# Reading a nanobody interface on a bacterial kinase, one mutation at a time

A lysine sits in a glycine-rich loop of this target, a putative adenylyl-sulfate kinase from Bacteria, and loops of this type commonly hold the phosphates of a nucleotide. Its positive charge invites an acidic partner from a binder. Around it lie two arginines, an aspartate, a histidine and a stretch rich in glutamine, so the site is polar and strongly charged.

Target sequence: MVIWIIGLSGAGKTTLADAVVATARSGGAAVVLVDGDVIRETFGNDLGHSLEDRRRNAERIMRLCRWLDSQGVHVVCAILSLFPEHRKWMRENVKAYHEVYIDAPLHQLQARDVKGLYARYATGQTQQVAGLDLEFPEPEFPDTLIRNDGSETGLLDHATPLARLLMPA

Starting nanobody sequence: QVQLAESGGGLVQPGGSLRLSCSASGGISGFLVVGWYRQAPGKQRELVASIDISNGDNTNYADSVKGRFTISRDNVEKRVYLEMNNLKPEDTAVYYCNAVSDDNEYWGQGTQVTVSS

Predicted complex (target, then binder):
Amino acid sequence: MVIWIIGLSGAGKTTLADAVVATARSGGAAVVLVDGDVIRETFGNDLGHSLEDRRRNAERIMRLCRWLDSQGVHVVCAILSLFPEHRKWMRENVKAYHEVYIDAPLHQLQARDVKGLYARYATGQTQQVAGLDLEFPEPEFPDTLIRNDGSETGLLDHATPLARLLMPA
Amino acid sequence: QVQLAESGGGLVQPGGSLRLSCSASGGISGFLVVGWYRQAPGKQRELVASIDISNGDNTNYADSVKGRFTISRDNVEKRVYLEMNNLKPEDTAVYYCNAVSDDNEYWGQGTQVTVSS
């Protein structure tokens, strides 16, 4: 199975993904965590953050997740997911694909700015930030929708149900 | 695990030059932006210069260093440099390398720059 956790930067993708993986592993599941930074580093940092490089990195992630699933290894992927055609490809090519959308209001992400990304955009230090100068195509029909209104408890309550999808019956 | 390492700090006389270097364990091309910050005793940490890797290596500088400092990237050595020229006593600080990706922020340990007669 592939669990595909989608949201804007700072929405809680990594927090939820870590909890799902820890819970699933405690239940005996063979599961790996995948994210964009890890994949860039693993493949030698040949891809940056231009729109084209983001597309190529996401395609690399897609094919890796499909291959791991085909080998009997579950995947939890925390991904920004800028390309709706990649979500469609995953639904068509991975039999057990579960899409999770973490919907956090952009103004709350900007106010919290836990990792300083939005402040750096505002001061002109960087560009290509999803939800600002990059369009973020929201999923229309995620399998799990999480409204992250600032409550960490509400986010983490989803970890156990999601981890059960990765555990033996 | 991404780790940033700074080098090139030291003691220099006013008007002198130093070159700081920042490297990352996985290389620097995987970040959105890499920058240099500095913190003088009793002051808040402030941006010195940044290079926007996501956008053609566009640079940004604090007003106090414009024309004296140059940030650049070397794709072969996978490093970010800060060339500091015409150094002044007010440039005395600990200089930190910083890198930001979509999901994470990383800081180096810092390197001391002292500009004194």

The structures and the rankings below all come from computation; no binding has been measured in the laboratory. Residues are numbered sequentially along each chain, not by an antibody scheme.

The lysine is the target's Lys13. In the starting model, the nanobody's third loop, CDR3, covers this charged area: Asp103 forms a salt bridge with Lys13, Asp102 with the target's Arg54, and Glu105 with its Arg120, while Ser101 and Asn104 hydrogen-bond to its Asp37. CDR1 lies by the target's Asn45 and His49, and CDR2 reaches its Gln125 to Gln128 loop. Each round changed the best design so far, called the parent.

Round 1. Asn98 to Arg, at the start of CDR3. This mutation is expected to reduce affinity, so the parent stayed. Asn98 had hydrogen-bonded to the target's Arg120. The model gave no reliable placement for Arg98, but a second positive charge facing Arg120 would probably be unwelcome where a neutral, polar side chain had fitted.

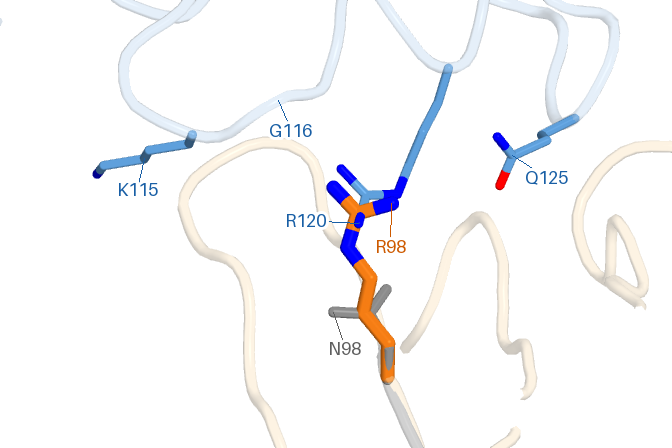
Asn98 to Arg, with the old side chain in gray, the new one in orange and the target's Lys115, Gly116, Arg120 and Gln125 in blue; the variant is laid onto the earlier design's pose. Only one of the repeated predictions is pictured each time, with dashes for its possible hydrogen bonds; the description keeps to bonds found in a majority of the models.

Round 2. Asp103 to Glu, in CDR3. It ranks about level with the parent, which was kept. Asp103 had paired with the target's Lys13; Glu103 packed against its Asp37 instead, and the backbone bond to Lys115 remained. Small gains and losses appeared elsewhere. The acid's charge was retained, which may be why the longer side chain was tolerated.

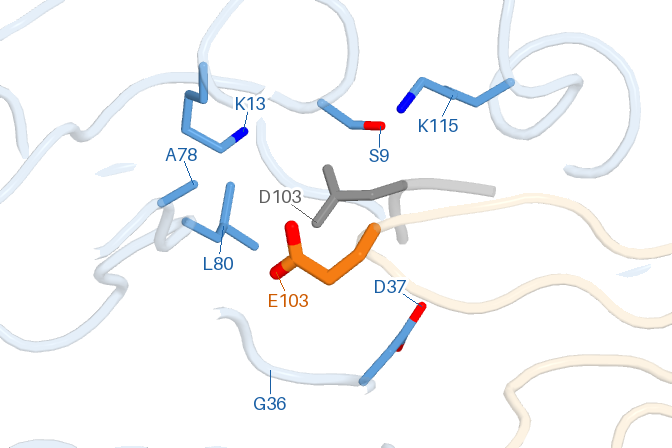
Asp103 to Glu, shown with the target's Ser9, Lys13, Gly36, Asp37, Ala78, Leu80 and Lys115.

Round 3. Leu32 to Ile, in CDR1. No real change in affinity is predicted, and the parent stayed. Leu32 had rested against the target's His49; Ile32 did the same and also met Thr126. The two side chains are equally greasy and alike in size, which probably explains the tie.

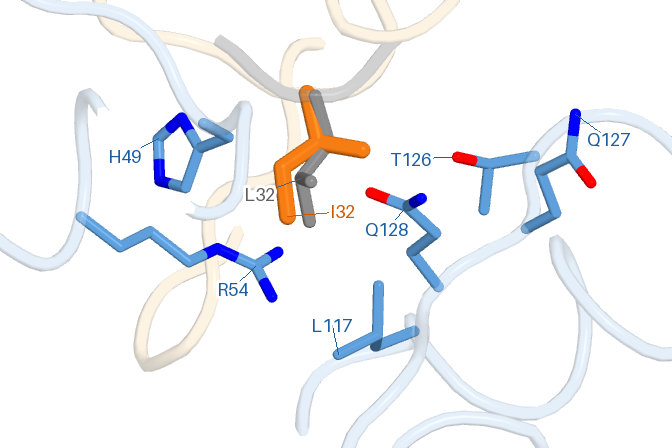
Leu32 to Ile, shown with the target's His49, Arg54, Leu117, Thr126, Gln127 and Gln128.

Round 4. Leu32 to Thr in CDR1, together with Asn55 to Tyr in CDR2. The pair ranks far lower than the parent, which was retained. Leu32 had packed on the target's His49, and Asn55 had packed on and hydrogen-bonded to Gln127. Neither new side chain could be placed with confidence. Tyrosine's bulk may not suit the space Asn55 occupied, but the two mutations cannot be separated.

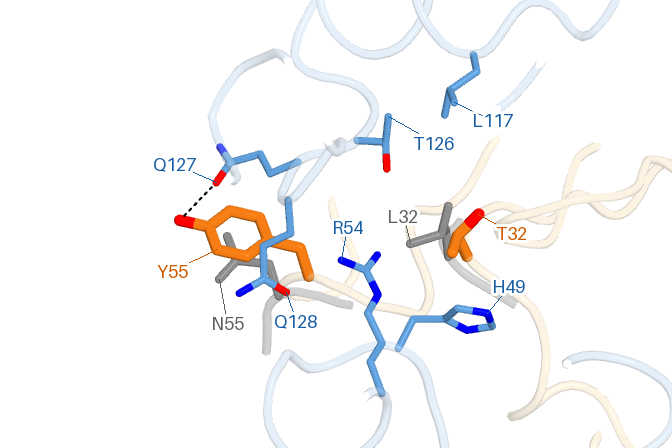
Leu32 to Thr and Asn55 to Tyr, shown with the target's His49, Arg54, Leu117, Thr126, Gln127 and Gln128.

Round 5. Gly26 to Arg and Phe31 to Ser, both in CDR1. Together they are expected to reduce affinity, and the parent was unchanged. Gly26 had offered its backbone to the target's Asn45, while Phe31 only grazed His49. The variant's contacts could not be read reliably. Arginine is far larger than glycine and may have disturbed that close approach, though Ser31 could share the blame.

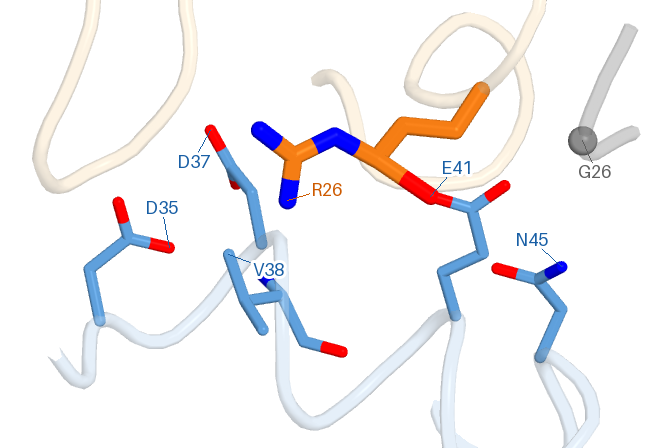
Gly26 to Arg, shown with the target's Asp35, Asp37, Val38, Glu41 and Asn45.

Round 6. Gly26 to Thr and Phe31 to Leu in CDR1, with Asp52 to Leu in CDR2. This trio ranks lower than the parent, which again stayed. Asp52 had hydrogen-bonded to the target's Thr126 and to the backbone of Gln127, as well as packing on Gln125 and Thr126. Leucine cannot form such side-chain hydrogen bonds, a likely cost, but the model was unsure of the new pose and the three effects are entangled.

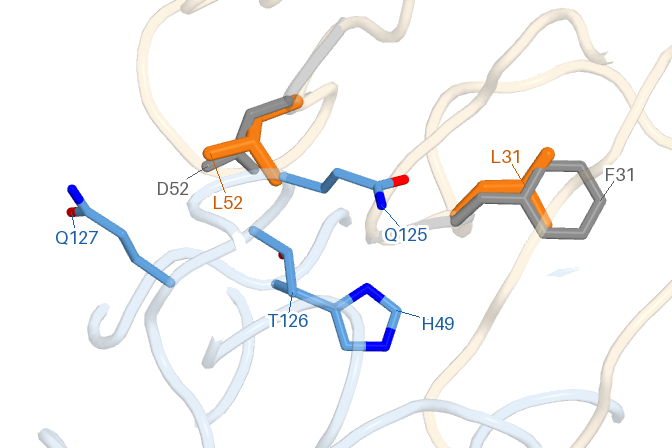
Asp52 to Leu and Phe31 to Leu, shown with the target's His49, Gln125, Thr126 and Gln127; the variant is laid onto the earlier design's pose.

Round 7. Leu32 to Ile in CDR1 and Ser54 to Tyr in CDR2. A large loss of affinity is predicted, so the parent held. Ser54 had hydrogen-bonded to the target's Thr126 and, through its backbone, to Gln128. The new contacts were too uncertain to read. Since Ile32 alone made little difference in round 3, suspicion falls on the bulky Tyr54, or on the combination.

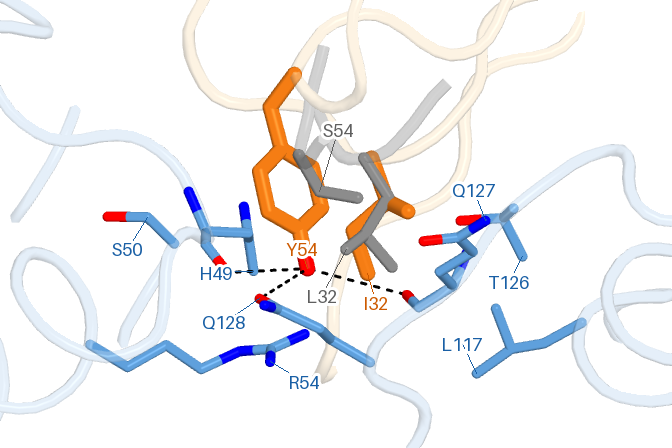
Ser54 to Tyr and Leu32 to Ile, shown with the target's His49, Ser50, Arg54, Leu117, Thr126, Gln127 and Gln128.

Round 8. Ser101 to Thr and Asp103 to Glu, both in CDR3. The pair is expected to enhance affinity and became the new parent. Thr101 kept serine's hydrogen bond to the target's Asp37 and added packing on Asp37 and His49, plausibly through its extra methyl group. Glu103 again packed on Asp37 in place of the Lys13 salt bridge. Because Glu103 alone was neutral in round 2, Thr101 or the pairing probably made the difference.

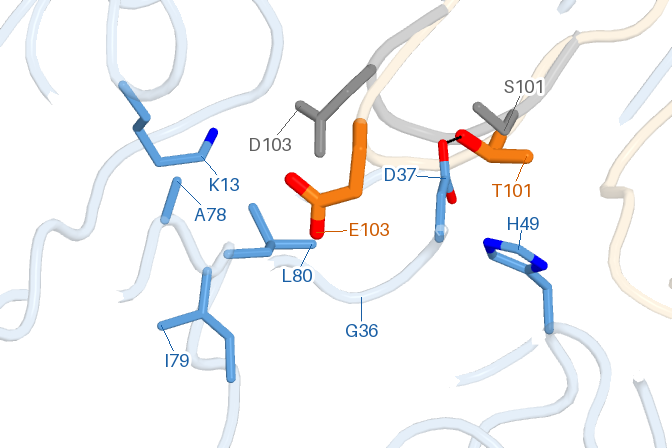
Asp103 to Glu and Ser101 to Thr, shown with the target's Lys13, Gly36, Asp37, His49, Ala78, Ile79 and Leu80.

Round 9. Ser29 to Asn and Val33 to Leu in CDR1, with Asn55 to Gln in CDR2. The trio ranks higher than the parent and replaced it. Leu33 packed on the target's Arg120 and Gln125, where Val33 had made only slight contact with Gln125. Gln55 packed on Gln127 and Gln128 and hydrogen-bonded to the latter; Asn55 had merely brushed Gln127. Position 29 touched its neighbors as lightly as before. Longer side chains at 33 and 55 probably helped, but no variant tested them singly.

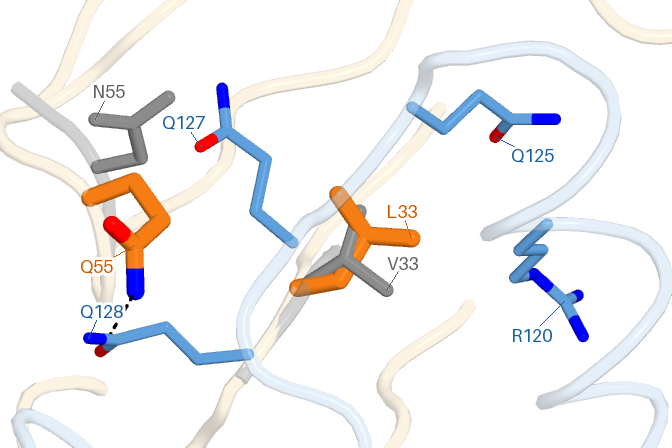
Val33 to Leu and Asn55 to Gln, shown with the target's Arg120, Gln125, Gln127 and Gln128.

Round 10. Asp102 to Lys, in CDR3. This is expected to reduce affinity greatly, and the parent stayed. Asp102 had formed a salt bridge with the target's Arg54, packed on His49 and Leu80, and made backbone bonds to Ser9 and His49. Lys102 could not be placed reliably. Swapping a negative charge for a positive one beside Arg54 would turn attraction into repulsion, the likeliest reason.

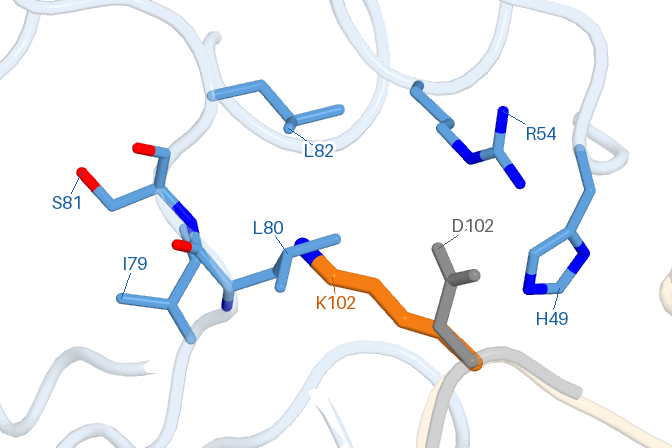
Asp102 to Lys, shown with the target's His49, Arg54, Ile79, Leu80, Ser81 and Leu82; the variant is laid onto the earlier design's pose.

Round 11. Leu33 to Ile, in CDR1. The variant ranks lower, leaving the parent in place. Leu33 had packed on the target's Arg120 and Gln125; Ile33 kept Arg120 but met Thr126 in place of Gln125. With size and greasiness nearly equal, the different branching may matter, though the contacts explain little.

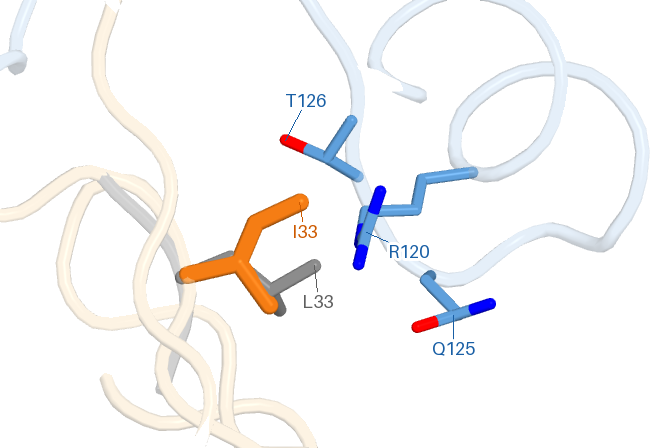
Leu33 to Ile, shown with the target's Arg120, Gln125 and Thr126.

Round 12. Asn29 to Tyr, in CDR1. Predicted affinity is essentially unchanged, and the parent was kept. Asn29 had lightly touched the target's Asn45, Leu47 and Gly48. Tyr29 packed on Asp46, Leu47 and Gly48 and hydrogen-bonded to Asp53. The larger aromatic ring found more to touch, yet the contacts do not show why this brought no gain.

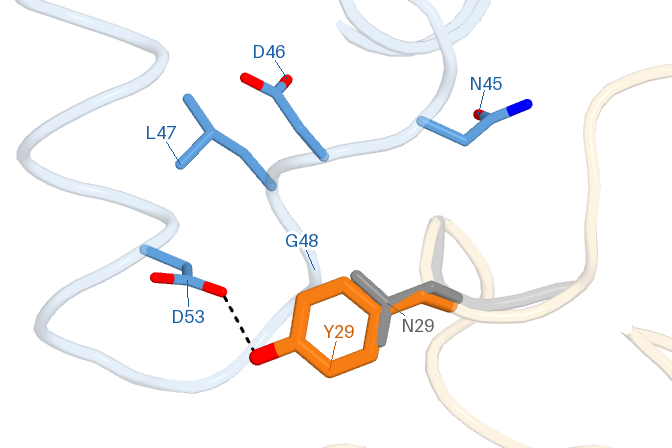
Asn29 to Tyr, shown with the target's Asn45, Asp46, Leu47, Gly48 and Asp53.

Round 13. Phe31 to Thr in CDR1, with Asp102 to Ser and Glu103 to His in CDR3. Together they rank far below the parent, which remained. Asp102 had paired with the target's Arg54, and Glu103 with Lys13 while packing on Asp37. The new pose was uncertain. Removing two acids from a basic patch is a plausible cause, but Thr31 changed too.

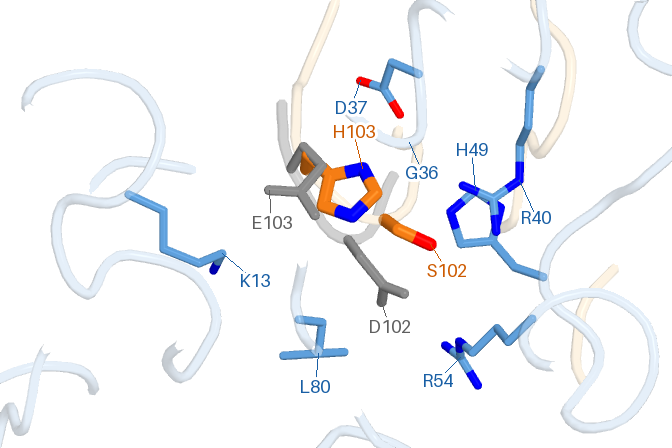
Glu103 to His and Asp102 to Ser, shown with the target's Lys13, Gly36, Asp37, Arg40, His49, Arg54 and Leu80; the variant is laid onto the earlier design's pose.

Round 14. Asp52 to His, in CDR2. It is expected to reduce affinity, so the parent stood. His52 kept Asp52's hydrogen bond and packing with the target's Thr126 and added packing on Gln127. Meanwhile, the binder's Leu32 lost its contact with Thr126, and Gln55 its packing on Gln127. The bulkier ring may have disturbed these neighbors.

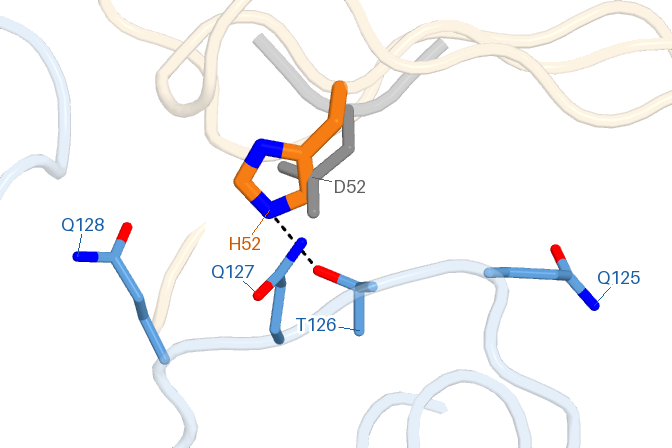
Asp52 to His, shown with the target's Gln125, Thr126, Gln127 and Gln128.

Round 15. Phe31 to Val, in CDR1. This ranks lower than the parent, which was retained. Both side chains only grazed the target's His49, so direct contacts explain little. Asp102 lost its backbone bond to Ser9, while minor contacts appeared elsewhere. Losing the large aromatic ring may have unsettled the loop, but that is a guess.

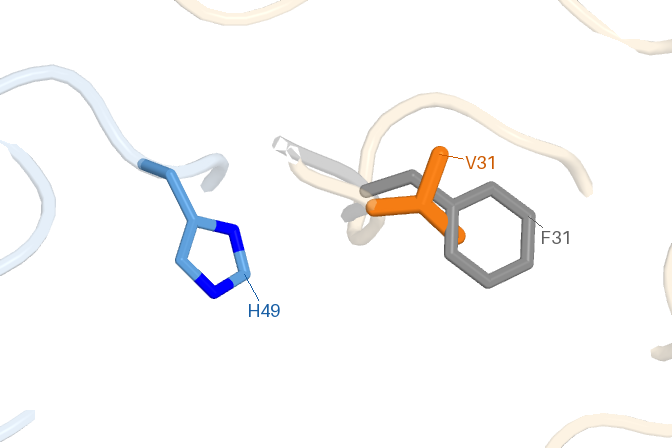
Phe31 to Val, shown with the target's His49.

Round 16. Asp102 to Thr, in CDR3. It ranks about even with the parent, which stayed. Thr102 gave up the salt bridge with the target's Arg54 but kept the backbone bond to Ser9 and packing on His49. A neutral side chain avoids the repulsion suspected for Lys102, which may be why this position tolerated it.

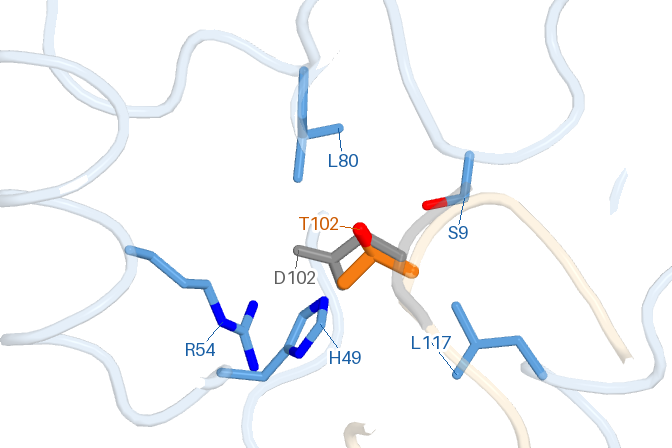
Asp102 to Thr, shown with the target's Ser9, His49, Arg54, Leu80 and Leu117.

Round 17. Leu32 to Arg, in CDR1. The mutation is expected to enhance affinity, and it became the new parent. Leu32 had packed on the target's His49 and Thr126. Arg32 kept both contacts, added Leu117, and hydrogen-bonded to Thr126 and to the backbone of Gln127 and Gln128. It also sits near Arg54, a like charge. The long, polar side chain's new hydrogen bonds probably outweigh that repulsion.

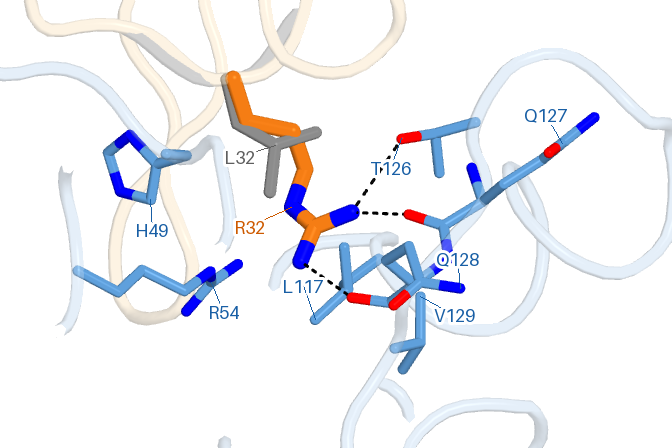
Leu32 to Arg, shown with the target's His49, Arg54, Leu117, Thr126, Gln127, Gln128 and Val129.

Round 18. Arg32 to Asn in CDR1, with Ser50 to His and Ser54 to Asp in CDR2. The trio ranks far lower, and the parent stayed. Asn32 kept only the His49 packing, losing arginine's hydrogen bonds. His50 packed on the target's Gln125. Asp54 bonded to the backbone of His49 but lay near Asp53, another negative charge. The shorter side chain at 32 is a likely cost, though the three mutations cannot be told apart.

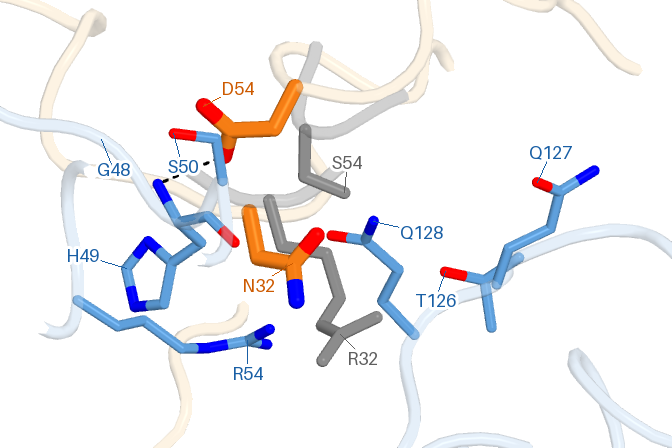
Arg32 to Asn and Ser54 to Asp, shown with the target's Gly48, His49, Ser50, Arg54, Thr126, Gln127 and Gln128.

The best design overall is therefore the parent set in round 17, which ranks far higher than the starting nanobody. It carries Asn29, Arg32, Leu33, Gln55, Thr101 and Glu103, and its modelled interface is moderately confident.

Final nanobody sequence: QVQLAESGGGLVQPGGSLRLSCSASGGINGFRLVGWYRQAPGKQRELVASIDISQGDNTNYADSVKGRFTISRDNVEKRVYLEMNNLKPEDTAVYYCNAVTDENEYWGQGTQVTVSS

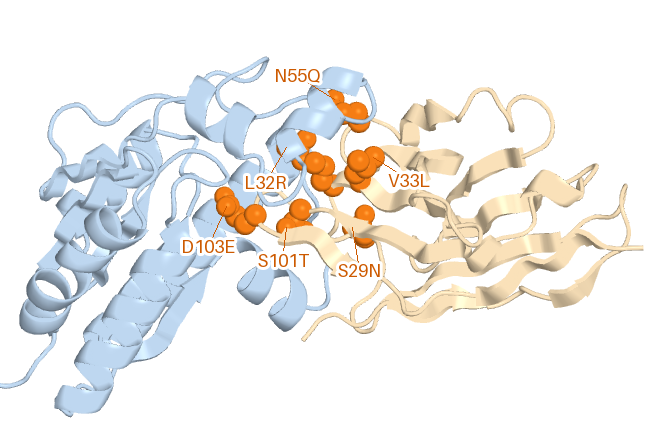
The whole final complex, with the target in pale blue, the binder in pale orange and the side chains that differ from the start as orange spheres.

What does this target want from a binder? The predictions favor acids facing its basic residues. In the final model, Asp102 meets Arg54, Glu103 meets Lys13 and Glu105 meets Arg120. Position 102 also accepted neutral threonine, but lysine there was strongly disfavored. At 103, aspartate and glutamate ranked alike; histidine appeared only in a losing combination. Glu105 was never varied. Asn98, beside Arg120, is better left neutral and polar than changed to arginine.

The glutamine-rich loop favors side chains that can reach it and form hydrogen bonds. Arginine at 32 did better than leucine, which tied with isoleucine, so a nearby like charge is not always fatal. Asp52 is best kept: histidine ranked lower, and leucine did so in company. Gln55 arrived in a winning trio, while tyrosine at 55 or 54 appeared only in pairs that ranked far lower, a caution against bulk here.

Smaller choices matter too. Leucine at 33 is favored over isoleucine, and Thr101 looks helpful beside Glu103, though it was never tried alone. Phe31 should stay, since valine ranked lower despite similar contacts. Gly26 is prudent to keep, although its replacements were always tested with changes at 31. Position 29 seems permissive: tyrosine gained contacts there without gaining rank, a reminder that more contact does not always mean a better predicted binder.